# Reshaping a minibinder against a Campylobacter DUF4406 protein

The target was a DUF4406 domain-containing protein from Campylobacter, possibly just one domain of it. Its site combined a helical face bearing aromatic side chains and lysines with a neighbouring stretch of exposed backbone.

Target sequence: MKKTMRLVYVASPYASISVAKDENQRRFYAKKIAVSACKKVVEAGYEPISPVLAFSDVFDEKTDREKVMKACLELLSNCSYIYFANSVYSKNSAGMKMEKRYARELGITELEFEQKKDEKWNE

Starting 82-residue binder: GSERKVYVVMVADKKGNVLGEVKLKNVPADKLLAKAREAAKRVVREKGLDYDDIDVFVAEVDEDGEILAFVLNLFAEILAGA

Predicted starting complex, target first:
């Protein structure tokens, strides 16, 4: 029954968004990246859930970081798929690296779309 | 090829609500600031906004609209055309 659900954990950066000048701007950028990634997941026919959108206004990232991490991993353990946002800030995100490792340990399938640089490499 | 970058110019209030967006296609990097400023000023004029009440963000997006990077932030002084 859970295998027929199309629930996708949308992993996206927050702390690694180095261009943000302050926490308010970082939160704004993180939310916009998360929304844009979630929209791609919806267009692919899946149901997204973003820990950034779910938790960033609920927990204080500075004082609740470990609690947020635990909540994110619990959420991930209940999803059928994971999608990693295709932003330049994802590369250096410690949180996303942890999500990738945990997803592999749990056997959660990574969704990938045609944007794996295939268009450039096929020429 | 290299001229096919897509950007979105977002005019937002100070609370982060996007009041208007303009997509810029096929914009060279050295023309981006000027084109983004023109797009933002058009949104401001059309919606009757005050430059002091907004922030303008420019993001590079992929072909599906997913944000790849934030590349510019335009302050009121830049928008006013100093």
């Amino acid at each position: 029954m859970k295998k027929t659900m199309r629930l996708v954990y949308v992993a996206s950066p927050y702390a690694s968004i180095s261009v943000a000048k302050d926490e308010n701007q970082r939160r704004f950028y993180a939310k916009k990246i998360a929304v844009s990634a979630c929209k791609k997941v919806v267009e692919a026919g899946y149901e997204p859930i973003s820990p950034v959108l779910a938790f960033s206004d609920v927990f204080d990232e500075k004082t609740d970081r470990e609690k947020v991490m635990k909540a994110c991993l619990e959420l991930l353990s209940n999803c059928s798929y994971i999608y990693f946002a295709n932003s330049v800030y994802s590369k250096n995100s410690a949180g996303m690296k942890m999500e990738k490792r945990y997803a592999r340990e749990l056997g959660i399938t990574e969704l990938e779309f045609e944007q794996k640089k295939d268009e450039k490499w096929n020429e | 090829g290299s001229e096919r970058k897509v950007y979105v110019v977002m005019v937002a209030d100070k609370k982060g609500n996007v009041l208007g967006e303009v997509k810029l296609k096929n914009v060279p990097a050295d023309k981006l600031l000027a084109k983004a400023r023109e797009a933002a000023k058009r949104v401001v004029r059309e919606k009757g906004l005050d430059y002091d009440d907004i922030d303008v963000f420019v993001a590079e997006v992929d072909e599906d609209g997913e944000i790849l990077a934030f590349v510019l932030n335009l302050f009121a002084e830049i928008l006013a055309g100093a």

All structures and binding effects here were computed, and confirming them would take experiments. Each trial modified the best design so far, called the reference, and substitutions always refer to the binder.

## Trial 1: M10F

Met10, on the binder's first strand, made no steady contact with the target. Phenylalanine there was expected to help, and it was carried forward. The ring lay against target Phe28 and Lys32, probably covering surface that the flexible methionine had left open.

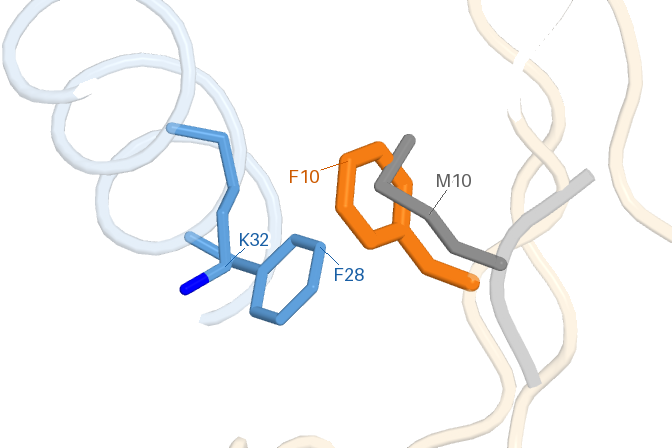
M10F beside target Phe28 and Lys32, with the old side chain gray, the new one orange and target residues blue. Here and below, any dashes link polar atoms that lie close in one sampled model; a bond that most other predictions lack is treated as absent in the text.

## Trial 2: F75T

Phe75, in the binder's second helix, had no lasting target partner. The prediction was that threonine would help, so it joined Phe10 in the reference. Thr75 found no partner either, and binder Asn73 lost a hydrogen bond to target Tyr29, leaving the gain unexplained by contacts.

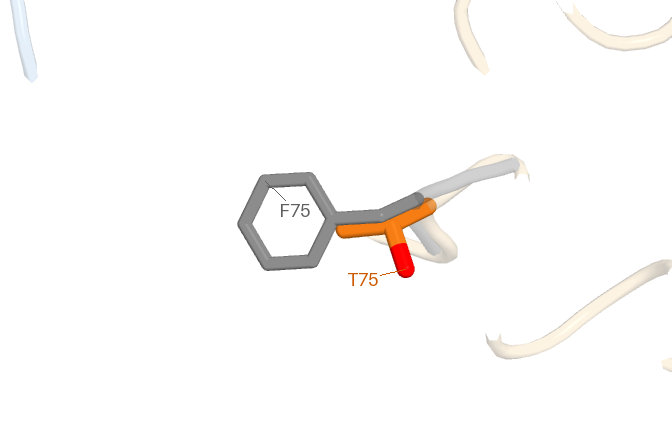
F75T, with no target residue near enough to draw.

## Trial 3: F70L

Phe70, on the binder's fourth strand, rested against target Tyr29, Lys32 and Ile33 and made a backbone hydrogen bond to Tyr89. Leucine was expected to hurt badly. It kept that bond and touched target Tyr29 and Tyr89, but left Lys32 and Ile33. Binder Phe10 and Phe57 also lost some packing, suggesting that the ring helped seat its neighbours.

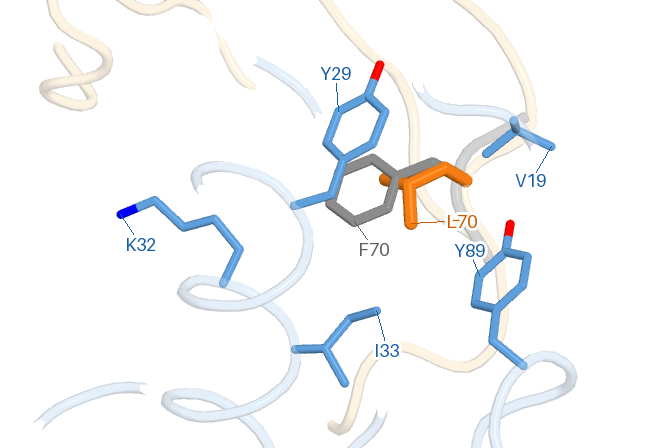
F70L with target Val19, Tyr29, Lys32, Ile33 and Tyr89.

## Trial 4: E63Y

The binder's loop residue Glu63 touched target Lys116 and lay near the like charge of Glu119. Tyrosine was expected to make little difference and was not kept. It settled against target Lys117 and Asp118, while binder Phe70 slipped off target Lys32. Any relief from repulsion was apparently small or offset.

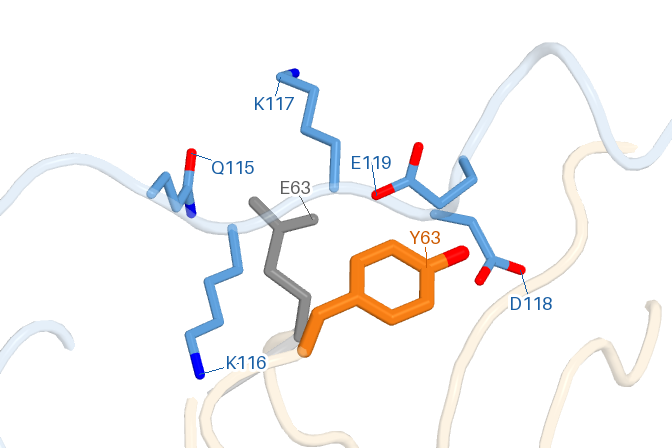
E63Y beside target residues Gln115 through Glu119.

## Trial 5: I67Y

Ile67, in the same binder loop, contacted target Lys32, Ile33 and Ser36, with a backbone hydrogen bond to the serine. This substitution was predicted to hurt. Tyrosine kept those contacts, but binder Asp62 traded its salt bridge with target Lys40 for a hydrogen bond to Asn86. The bulkier ring may have strained the loop, though the contacts gave no clear cause.

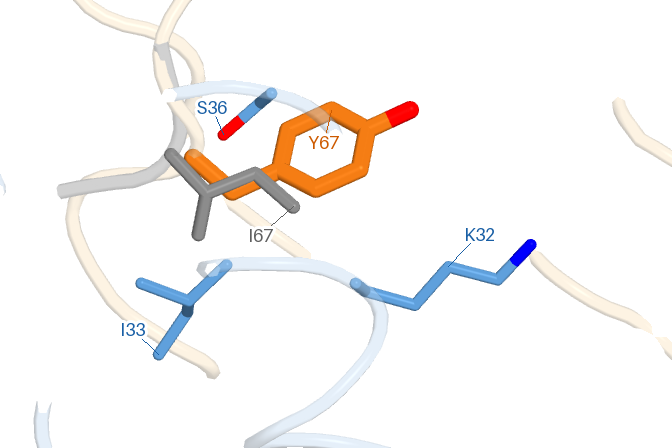
I67Y against target Lys32, Ile33 and Ser36.

## Trial 6: D62P+A69Y+F70Y

Binder Asp62 paired with target Lys40, fourth-strand Ala69 touched target Val88, and binder Phe70 lay on the target helix. Together, the substitutions were expected to hurt severely. The variant could not be placed reliably on the target. A constrained loop or crowded strand was plausible, but no single change could be blamed.

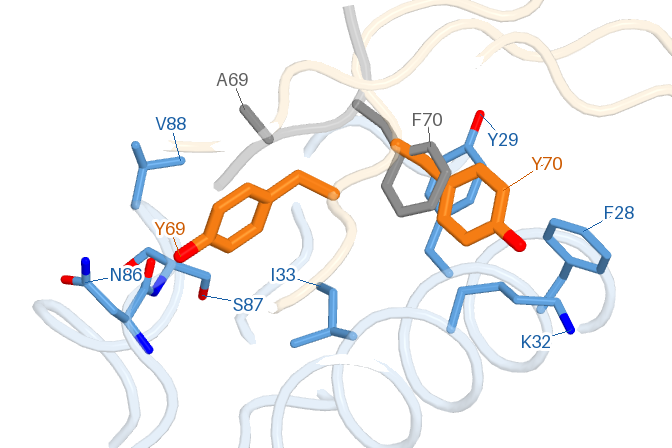
F70Y and A69Y, overlaid on the reference pose, near target Tyr29, Ile33 and Val88.

## Trial 7: F10S+V18D+I67D

Binder Phe10 touched target Phe28 and Lys32, the binder's loop residue Val18 shared Phe28, and Ile67 sat further along the target helix. The combination was expected to hurt. Ser10 and Asp18 still met Phe28, Asp18 formed a salt bridge with Lys32, and Asp67 hydrogen-bonded to target Tyr29 and Ser87. The binder shifted, breaking the backbone bond from its Leu68 to target Val88. New polar contacts apparently could not repay the lost packing and pairing.

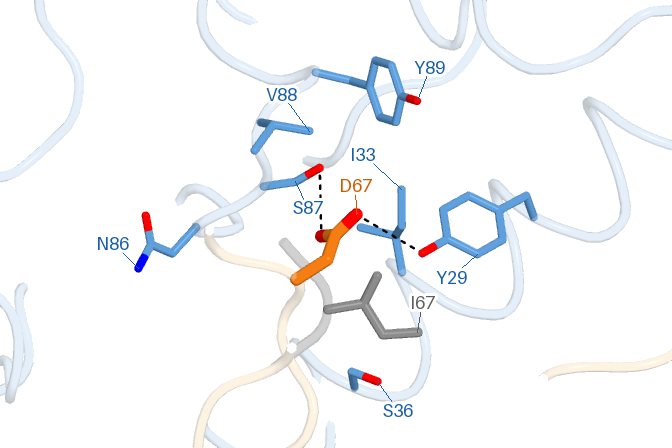
I67D among target Tyr29, Ile33, Ser36 and Ser87.

## Trial 8: L68F

Leu68, on the binder's fourth strand, touched target Asn86 and paired backbone to backbone with Val88. Phenylalanine was expected neither to help nor to hurt, and the reference stood. It lay against target Ser87 and Val88 and preserved the pairing, which probably mattered more than the side chain.

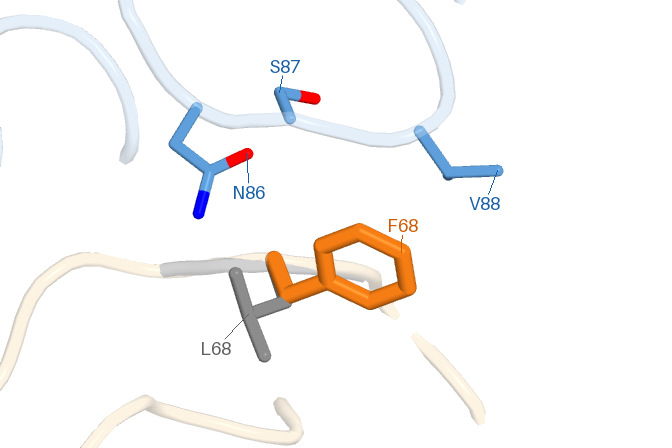
L68F alongside target Asn86, Ser87 and Val88.

## Trial 9: F57S+E66Q+F70Y

Phe57, on the binder's third strand, covered target Gln25, Phe28 and Tyr29, sharing the last with binder Phe70. In the binder loop, Glu66 formed a salt bridge with target Lys40 and hydrogen bonds to Tyr83 and the Asn86 backbone. Replacing all three was predicted to hurt greatly. Ser57 touched only Tyr29, and Tyr70 bonded to that residue's backbone. Gln66 kept the hydrogen bonds, but both it and binder Asp62 lacked a salt bridge to Lys40. The missing charge or the added hydroxyl at position 70 could have been responsible.

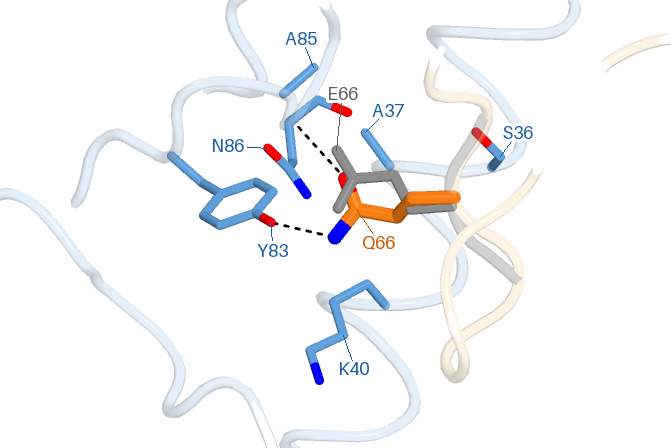
E66Q with target Ser36, Ala37, Lys40, Tyr83, Ala85 and Asn86.

## Trial 10: F57S+V61E+I67V

Binder Phe57 and Ile67 both lay on the target helix, whereas third-strand Val61 had no steady partner. The expected effect was about neutral, and nothing was retained. Ser57 hydrogen-bonded to target Tyr29, Val67 held target Ile33 and Ser36 but not Lys32, and Glu61 remained unengaged. New hydrogen bonds may have balanced the reduced packing.

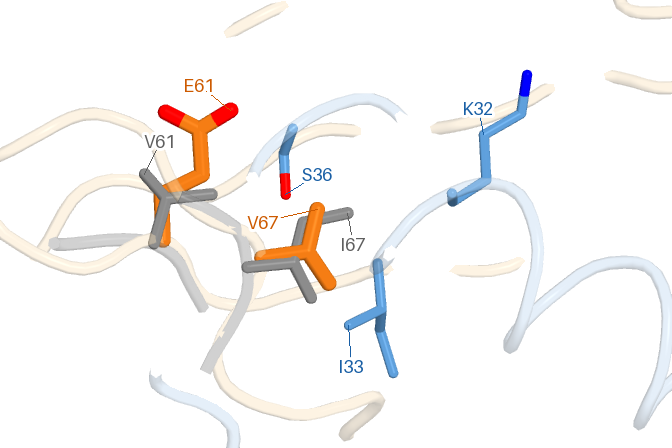
I67V and V61E, shown with target Lys32, Ile33 and Ser36.

## Trial 11: F70I

The ring of binder Phe70 spanned target Tyr29, Lys32 and Ile33. Isoleucine in its place was expected to hurt. It touched target Val19 and Tyr29, and binder Phe10 lost its hold on the helix. As with leucine, a branched hydrophobic group seemed a poor substitute for a flat ring.

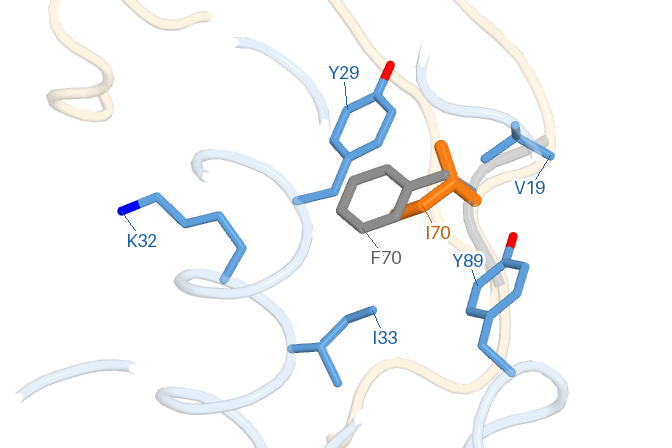
F70I among target Val19, Tyr29, Lys32, Ile33 and Tyr89.

## Trial 12: K41R+F57S+I67V

Lys41, in the binder's first helix, made no steady target contact, while Phe57 and Ile67 met the target's helical face. Predicted binding was essentially unchanged, so the reference stayed. Arg41 found no partner, Ser57 again bonded to target Tyr29, and Val67 kept target Ile33 and Ser36. Both smaller residues appeared tolerable, at least together.

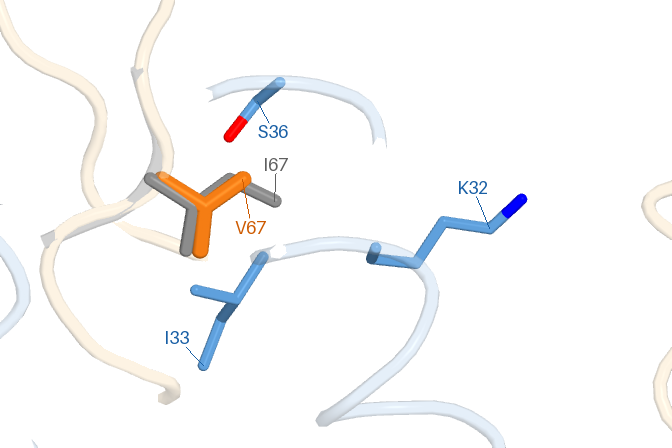
I67V beside target Lys32, Ile33 and Ser36.

## Trial 13: F57V+E63L+G65Y

On the binder, Phe57 covered the patch around target Phe28, Glu63 touched target Lys116, and loop residue Gly65 grazed target Ser36. This set was expected to hurt substantially, and no dependable binding arrangement emerged. Since positions 57 and 63 had tolerated other changes, suspicion fell on losing glycine's backbone freedom, although that was never tested alone.

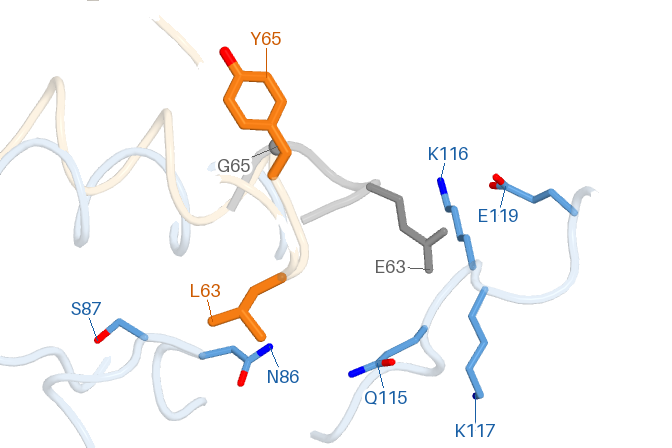
E63L and G65Y, overlaid on the reference pose, near target Asn86, Ser87, Lys116 and Glu119.

## Trial 14: F57I+E66D+N73G

Binder Phe57 lay on the target helix, Glu66 linked target Lys40, Tyr83 and Asn86, and the binder's loop residue Asn73 brushed target Lys21 and Gln25. The changes were predicted to hurt sharply. The modelled complex was too uncertain to assign contacts. Aspartate may have been too short to reach glutamate's partners, but the other substitutions could have contributed.

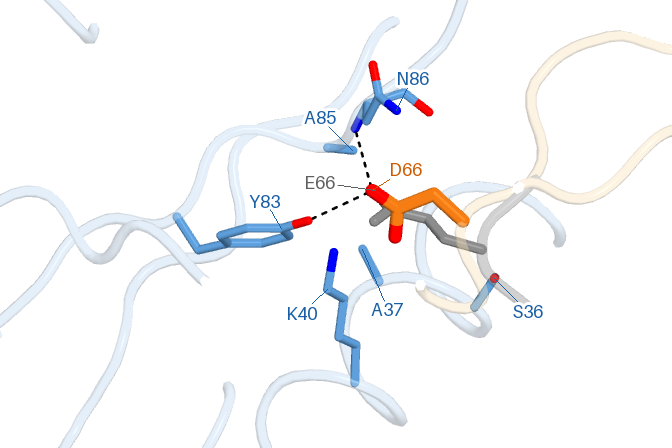
E66D near target Lys40, Tyr83 and Asn86.

## Trial 15: D64W+E66L+I67H

In the binder loop, Asp64 formed salt bridges with target Lys40 and Lys116, Glu66 held its polar network, and Ile67 rested around target Ile33. Changing them together was expected to hurt a great deal. No trustworthy placement was found, perhaps because acidic groups facing the target's lysines had been removed.

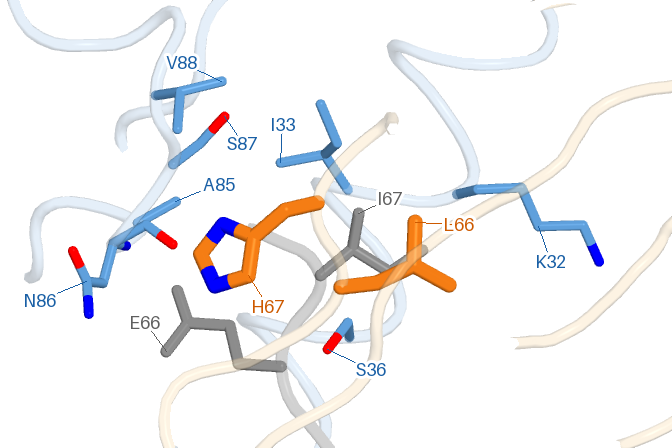
E66L and I67H near target Lys32, Ile33, Ser36 and Asn86.

## Trial 16: F70V

Binder Phe70 still bridged target Tyr29, Lys32 and Ile33. Valine was expected to hurt markedly. It touched target Val19 and Tyr29 and kept the backbone bond to Tyr89. Like leucine and isoleucine, it missed Ile33 and cost binder Phe10 its contact with target Phe28, again suggesting that the ring's reach mattered.

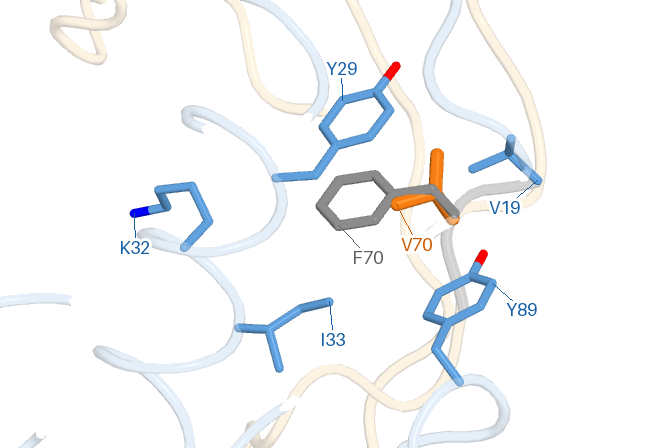
F70V with target Val19, Tyr29, Lys32, Ile33 and Tyr89.

## Trial 17: V18E+F57S+L74D

Binder Val18 touched target Phe28, Phe57 covered target Gln25, Phe28 and Tyr29, and the binder's loop residue Leu74 had no steady partner. The trio was expected to help and entered the reference. Glu18 stayed against Phe28 and, along with binder Glu21, formed a salt bridge to target Lys32. Ser57 hydrogen-bonded to Tyr29, while Asp74 remained unengaged. Binder Lys14 and Asn73 gained hydrogen bonds to target Asn24 and Val19, respectively, although Asp62 released target Lys40 and Phe70 left Lys32. Charge pairing around Lys32 was a plausible cause, but no substitution was isolated.

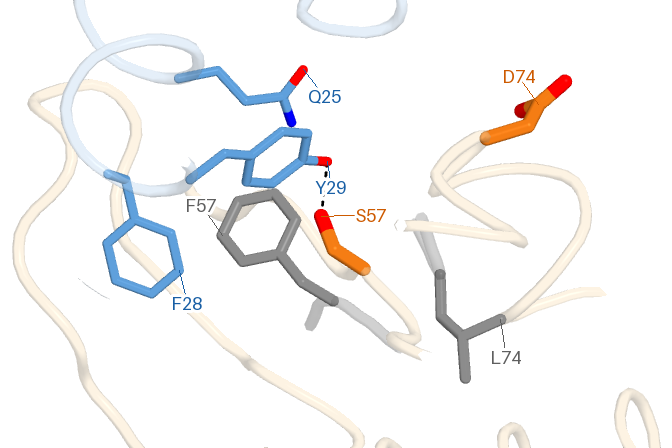
F57S and L74D with target Gln25, Phe28 and Tyr29.

## The resulting design and the target's preferences

The best design carried M10F+V18E+F57S+L74D+F75T. Its interface was modelled with confidence, and it was predicted to bind far better than the start.

Final sequence: GSERKVYVVFVADKKGNELGEVKLKNVPADKLLAKAREAAKRVVREKGLDYDDIDVSVAEVDEDGEILAFVLNDTAEILAGA

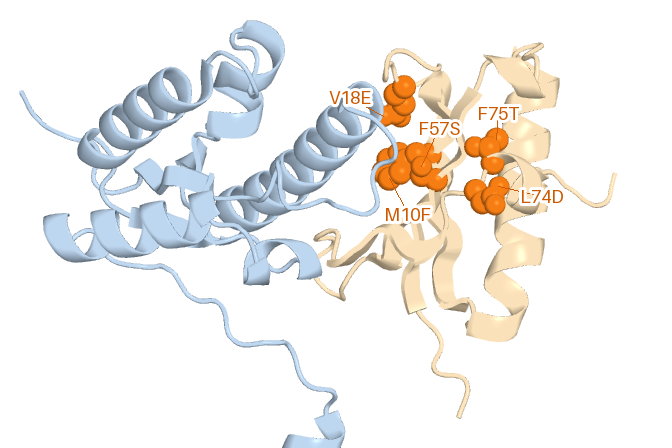
The whole final complex, with the target pale blue, the binder pale orange and side chains that differ from the start as orange spheres.

The predictions favored phenylalanine at binder positions 10 and 70, covering target Phe28, Tyr29, Lys32 and Ile33, and a compact hydrophobic residue at 67. They also favored keeping binder Glu66 among target Lys40, Tyr83 and Asn86, with binder Asp64 nearby, and preserving backbone hydrogen bonds from positions 67, 68 and 70. Glutamate at 18, serine at 57 and aspartate at 74 were favored as a group, and threonine at 75 helped in the model without any steady contact.

The predictions argued against aliphatic residues at 70 and tyrosine at 67. Less certainly, because the evidence came from combined substitutions, they also discouraged replacing Gly65, shortening or neutralizing Glu66, and trading the hydrophobic packing at 10 and 67 for polar contacts.